# A nanobody against a MerR family transcriptional regulator

The nanobody covered a mostly helical surface of a MerR family transcriptional regulator from Eubacteriales, where hydrophobic side chains lay among charged and polar ones.

Target sequence: MLKIGEFSKLTQVSVRMLPHYDEIGLLKPAETDRLTDYRYYKEEQLPAMCRIKALKDMGFSLADIIRIMQLDGDNAALDDFLESRRAELCATLAETEYRLKLIDIAKKCGNFFDSNSAYAAKYRQCTNQIPPEAFASGGIC

Starting nanobody: QVQLQESGGGLVQAGGSLRLSCAASGNTYDTYLMGWYRQAPGKEREFVAAITYKGITYYADSVKGRFTISRDNAKNTVYLQMNSLKPEDTAVYYCASILFGYWGQGTQVTVSS

The predicted pose of the binder on its target:
Amino acid sequence: MLKIGEFSKLTQVSVRMLPHYDEIGLLKPAETDRLTDYRYYKEEQLPAMCRIKALKDMGFSLADIIRIMQLDGDNAALDDFLESRRAELCATLAETEYRLKLIDIAKKCGNFFDSNSAYAAKYRQCTNQIPPEAFASGGIC
Amino acid sequence: QVQLQESGGGLVQAGGSLRLSCAASGNTYDTYLMGWYRQAPGKEREFVAAITYKGITYYADSVKGRFTISRDNAKNTVYLQMNSLKPEDTAVYYCASILFGYWGQGTQVTVSS
């Protein structure tokens, strides 16, 4: 049995996060002292924590990770979660690419904070000089 | 699915070293969380080490400081450098895709006293 500080070092998860994972049902201690409520962990729980941390690194919410950890070897269901997350990331990538193009236009078209200029006229004049392919999407998706 | 092939096992004297390799082929995103397990005769399979695609490593206490897991993402290969080997390290070592639960066929490591 490992105390919370020992398990924190083993898993590289903070001592503050381990009680939180217990409370939300993500990873339960192996045993809890009924008199003190002190949490004890086992080294055999390290692979489960590695999975949790890998899924966090992919950007899954803790709520999604709880659902994924309950799949218990259902690789088809796991693949569905991964594909859904991939689609979310692709949408974010497209939004980010669009915003980068807007920033590039703003840098090329001058200062939006010029108090003496009509922003709409400046914007139209500058954007007419930008090739249409600059708005084209280049996607991994 | 990914296919996993281990190599580098063998017979070594106590205090010696071995380097295990695990070549992954097929679907490469199945290799995000890779690792090694081992199973001695009459014992349950136990976790040894894990590595993420970004290079974050985890070790069982029994091997910490003696074993080093690493990976070469260009070659899609995971390594286990085993130093200061003990008779207790004698086992079949399995490479694993830990997230998906895929296993290699295993490689025997035997440490003689």

Numbering runs sequentially along each chain rather than by an antibody scheme. All structures and binding effects here were predicted, not measured, and may be mistaken.

In the starting model, CDR1 lay against the target's helix from C50 to M58, CDR2 reached target Q12, and CDR3 extended to target N75, L78 and L82. Framework F47 covered target L46 and P47. Each design was made from the best one so far, its parent.

## D30H and K54Y

This pair was predicted to improve binding, and the design became the parent. In CDR1, D30 had made no stable contact, whereas H30 hydrogen-bonded to target D79. In CDR2, K54 had formed a salt bridge with target D57, and Y54 found no lasting partner. Trading a carboxylate for a hydrogen-bond donor near D79 may have outweighed the lost bridge, but neither mutation was tested alone.

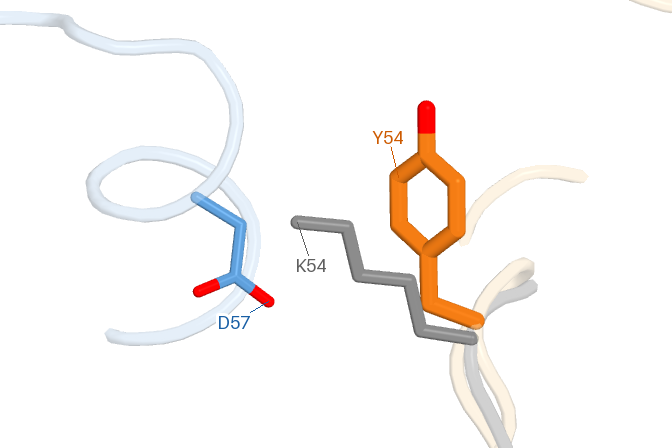
K54Y beside target D57, with the old side chain in gray, the new one in orange and the target in blue. Each close-up shows one of several predicted models, with close polar atoms joined by dashes; the text goes by what most predictions agree on, which may be fewer bonds.

## Y32F and L99M

The design was far inferior to its parent by the score. Y32 in CDR1 had rested on target A54 and M58 and hydrogen-bonded to D57, while L99 in CDR3 lay against target R51 and L55. The variant could not be placed reliably. Phenylalanine lacks the tyrosine hydroxyl and methionine is more flexible than leucine, so either could have mattered.

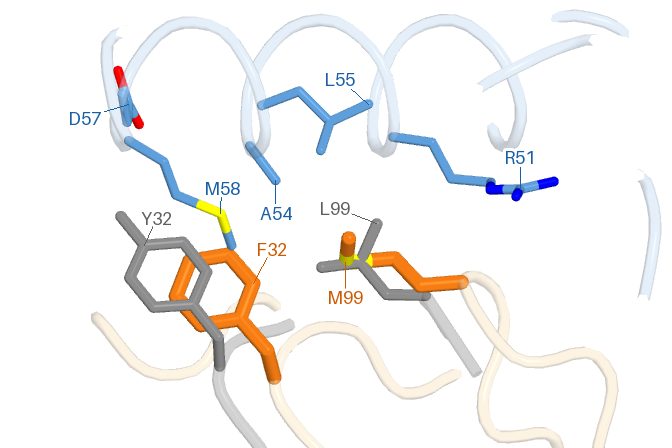
L99M and Y32F with target R51, A54, L55, D57 and M58.

## L33W and F100V

These mutations were predicted to impair binding severely, and no trustworthy pose emerged. L33 in CDR1 had sat against target C50, R51 and A54, where tryptophan may have been too bulky. F100 in CDR3 had covered target N75, L78 and L82, a span that valine probably could not match.

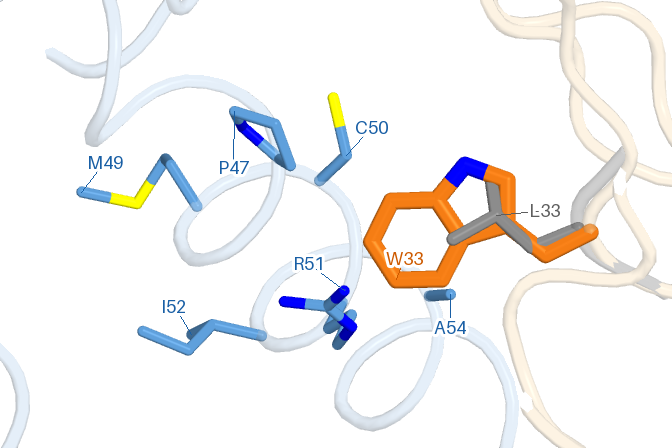
L33W overlaid on the parent's pose, near target P47, C50, R51 and A54.

## Y29R and Y32R

Two arginines in CDR1 made the design far inferior by the score. Binder Y29 had only grazed target R86, whereas Y32 had engaged target A54, D57 and M58. The binding mode became uncertain. Repulsion from R86 and loss of aromatic packing were both plausible causes.

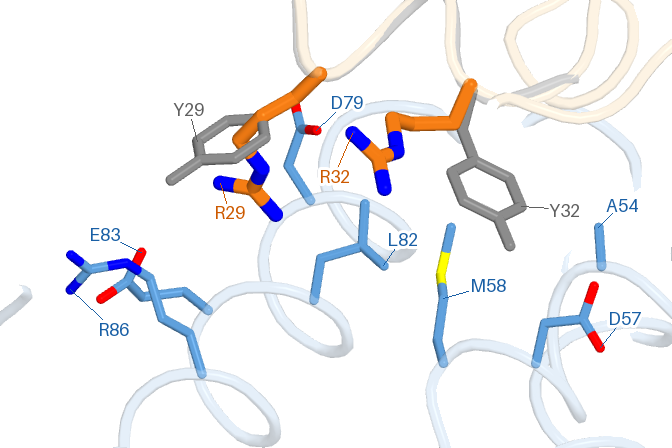
Y32R and Y29R on the parent's pose, with target residues including D57, M58 and R86.

## Y58F and L99I

The prediction for this conservative pair was impaired binding. In CDR2, F58 kept the tyrosine's packing against target C50 and K53 and added L46. In CDR3, I99 packed against target L78 instead of R51 and L55, and a backbone hydrogen bond to R51 passed from binder I98 to I99. Binder F100 also gained contact with target D79. The rearranged loop may have fitted less well, though the contacts gave no clear explanation.

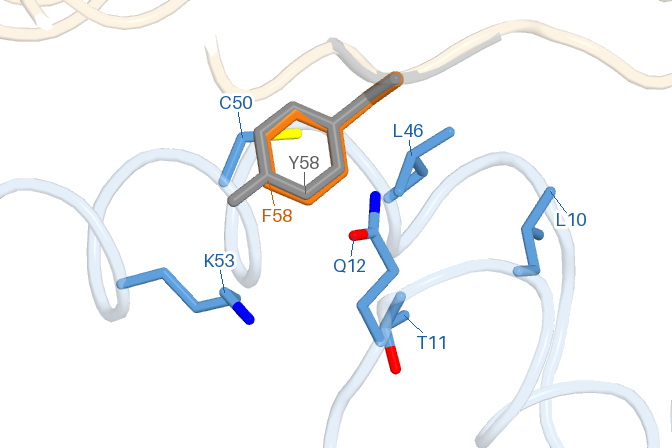
Y58F among target L10, T11, Q12, L46, C50 and K53.

## Y58H and Y102E

By the score, this design was far inferior, and it adopted a different pose. Binder Y58 had lain on target C50 and K53, but H58 met target L2 and L10 and hydrogen-bonded to E43. In CDR3, E102 lost the tyrosine's light touch on target N75. The new contacts apparently did not compensate for leaving the parent's arrangement.

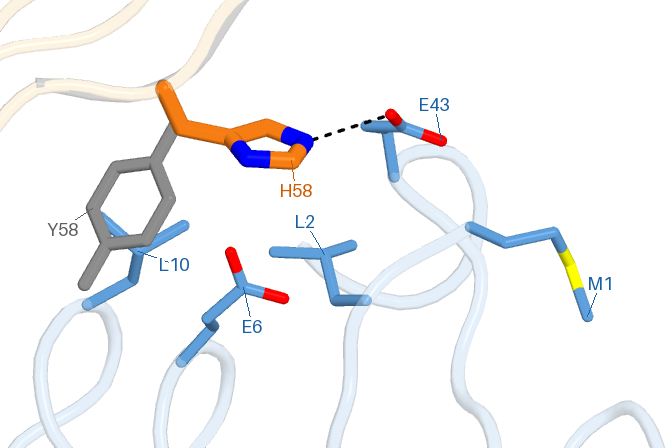
Y58H with the parent overlaid on the new pose, near target L2, L10 and E43.

## L99I and Y102G

Together these CDR3 mutations were predicted to impair binding. I99 merely brushed target R51, A54, M58 and L78, where leucine had packed against R51 and L55, and G102 made no steady contact. Both designs carrying L99I lost the L55 packing, which suggested that a β-branched side chain fitted this spot poorly.

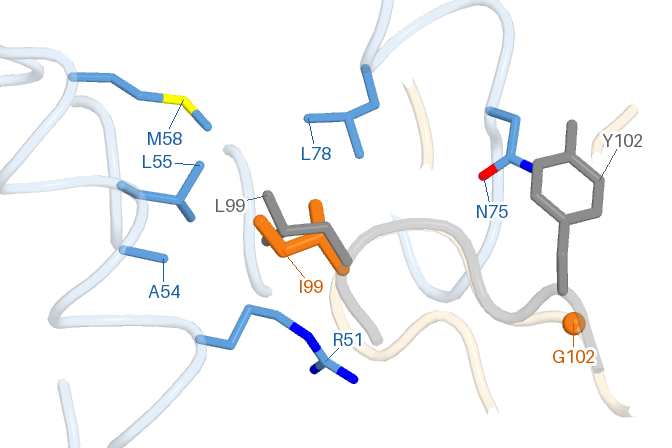
L99I and Y102G with target R51, A54, L55, M58, N75 and L78.

## Y32W and F100N

The result was far inferior by the score, with no dependable model of the complex. Binder W32 remained aromatic but lacked the hydroxyl that probably served target D57. Binder N100 offered a small amide where a ring had covered target L78 and L82, presumably a poor match for two leucines.

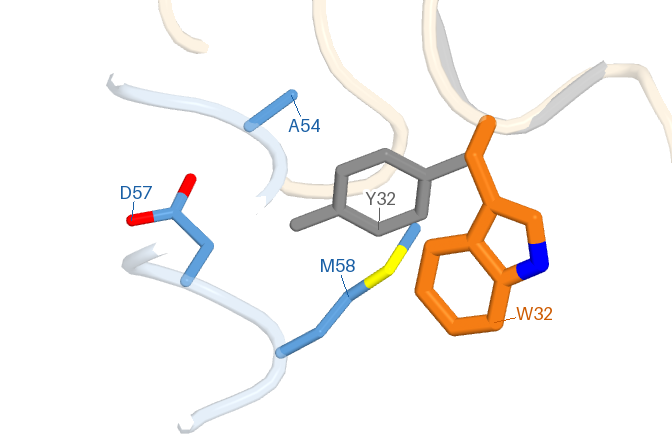
Y32W on the parent's pose, beside target A54, D57 and M58.

## Y59L and Y102F

Replacing these two tyrosines was predicted to impair binding greatly. Y59 in CDR2 had only skimmed target L10 and L46, as binder Y102 had target N75, yet the variant had no convincing pose. Such light contacts did not explain the loss.

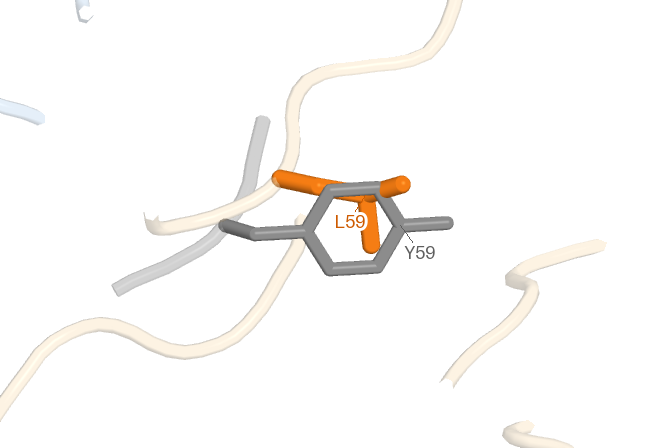
Y59L, with no target residue near enough to be drawn.

## Y58L and F100R

This design was far inferior to the parent by the score and could not be positioned with confidence. It removed the rings that had lain on target C50 and K53 and on target L78 and L82. Burying the charge of binder R100 against those leucines would probably have been costly.

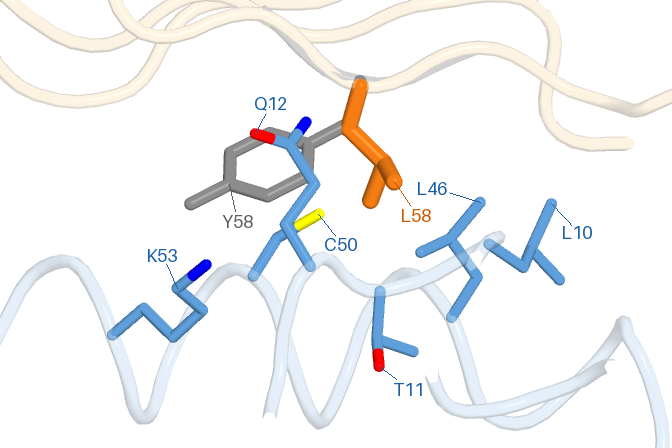
Y58L on the parent's pose, with target residues including Q12, L46, C50 and K53.

## L99Y and F100L

A large impairment of binding was predicted for these neighboring CDR3 mutations, and the pose was unresolved. Tyrosine may have crowded the space by target R51 and L55, while leucine offered less surface than phenylalanine to target L78 and L82.

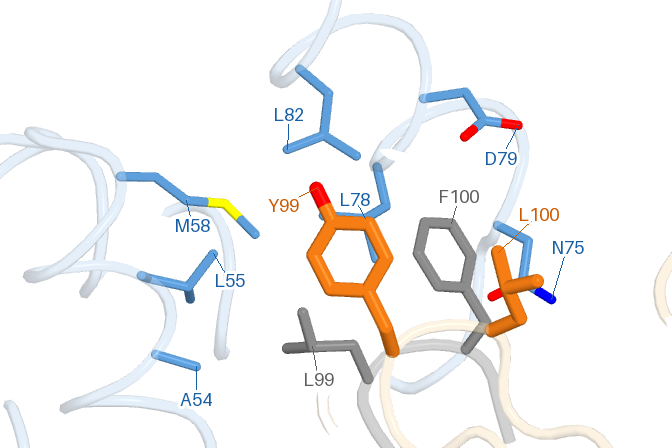
L99Y and F100L on the parent's pose, near target L55, N75, L78 and L82.

## Y32N and L33F

This CDR1 pair proved far inferior by the score, leaving no reliable pose. Asparagine was probably too short to reproduce both the packing on target M58 and the bond to D57. Phenylalanine may have been too large for the leucine's seat on target C50, R51 and A54.

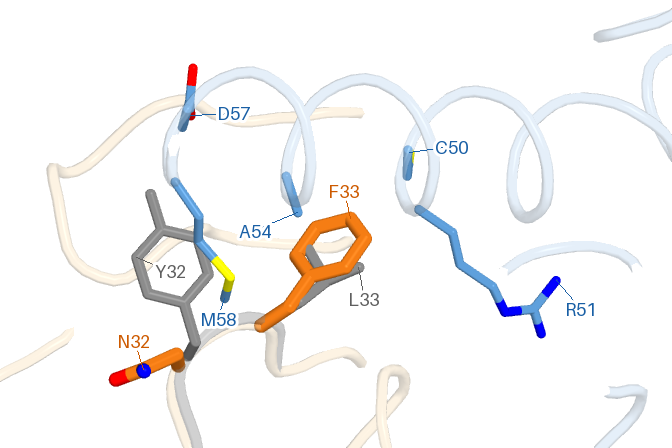
L33F and Y32N on the parent's pose, with target C50, R51, A54, D57 and M58.

## Y32F and Y102F

Removing just two hydroxyls was predicted to impair binding severely, and the placement became uncertain. Loss of the hydrogen bond from binder Y32 to target D57 was an attractive explanation, since binder Y102 had scarcely met target N75. However, each mutation had already appeared in another far inferior design, so neither could be singled out.

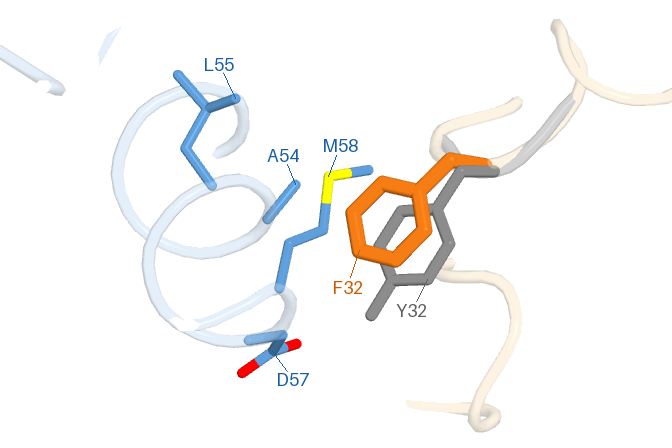
Y32F on the parent's pose, beside target A54, L55, D57 and M58.

## T31I and I56T

The design was superior by the score and became the parent, retaining H30 and Y54. Position 31 in CDR1 had no steady contact before or after. In CDR2, I56 had grazed target Q12 and D57, and T56 grazed only Q12. Elsewhere, binder Y29 gained packing on target L82 and binder F100 on target D79, while binder I98 lost its backbone bond to target R51. The benefit may therefore have been indirect, through the way the loops settled.

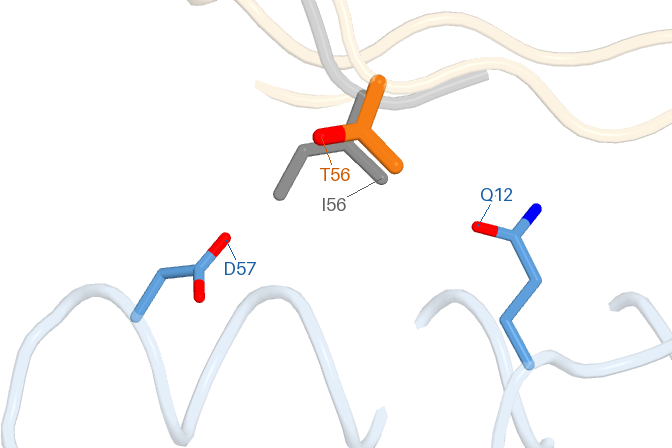
I56T near target Q12 and D57.

## L33F and T56I

Against the new parent, this pair was predicted to impair binding greatly, and it gave no credible pose. T56I reversed a mutation at the interface edge, near target Q12. L33F again put a ring where leucine had fitted target C50, R51 and A54, making crowding a plausible contributor.

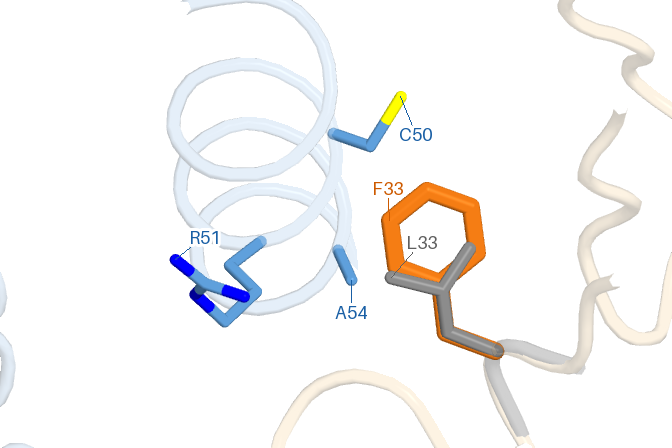
L33F on the parent's pose, against target C50, R51 and A54.

## L33I and L99Y

Exchanging both leucines gave a design far inferior by the score, with no well-defined binding mode. They had flanked target R51, with binder L33 also on target C50 and A54 and binder L99 on target L55. Isoleucine is no larger than leucine, so any cost at position 33 would have reflected shape, although Y99 could have caused the loss alone.

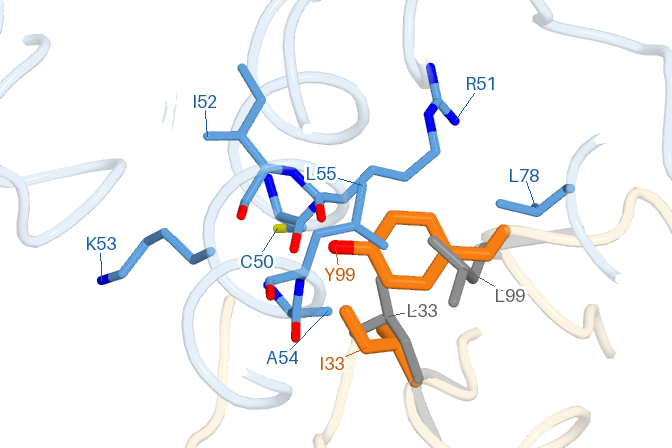
L99Y and L33I on the parent's pose, with target C50 through L55 and L78.

## I98F and F100W

Enlarging these CDR3 residues was predicted to impair binding severely. F98 exchanged packing on target R51 for a backbone hydrogen bond to it. W100 kept the packing on target N75, L78, D79 and L82 and hydrogen-bonded to D79, but lost the backbone bond to N75. Binder Y32 also lost its packing on target D57, suggesting that the larger rings disturbed the fit beyond CDR3.

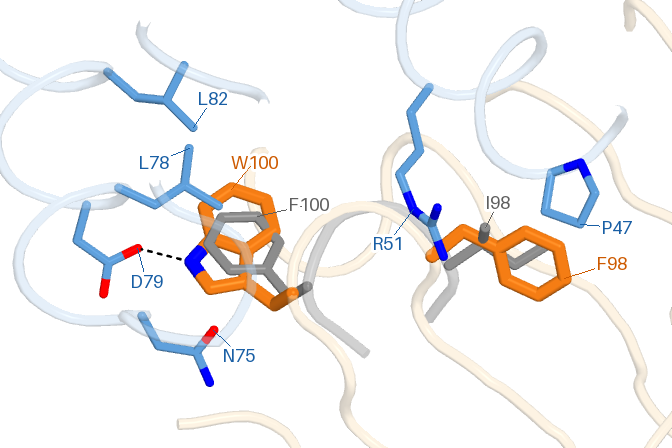
F100W and I98F with target P47, R51, N75, L78, D79 and L82.

## D30H, T31I, K54Y and I56T together

The best design carried these four mutations. It was far superior to the start by the score, and its interface was predicted with moderate confidence.

Final sequence: QVQLQESGGGLVQAGGSLRLSCAASGNTYHIYLMGWYRQAPGKEREFVAAITYYGTTYYADSVKGRFTISRDNAKNTVYLQMNSLKPEDTAVYYCASILFGYWGQGTQVTVSS

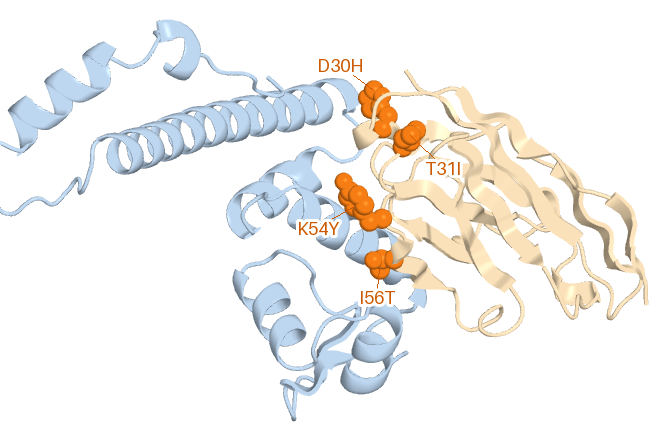
The final complex, with the target in pale blue, the binder in pale orange and the side chains changed from the start as orange spheres.

The predictions favored a closely fitted core on the binder: tyrosine at 32 to pack on target A54 and M58 and bond to D57, leucines at 33 and 99 around target R51, and phenylalanine at 100 over target L78 and L82, its backbone bonded to N75. Binder Y58 added a ring against target C50 and a hydrogen bond to K53. Around these, binder I98 lay on target R51, framework Y37 and F47 covered target P47, and binder Y102 hydrogen-bonded to target N75.

The predicted gains came from mutations at the rim, including a histidine at binder position 30 that reached target D79. Every design that altered binder 32, 33, 58, 99, 100 or 102 was inferior, although paired mutations left the individual costs uncertain. On this surface, the predictions favored exploring the periphery while avoiding bulkier or β-branched replacements for the core leucines, substitutes for F100, and loss of the interface tyrosines' hydroxyls.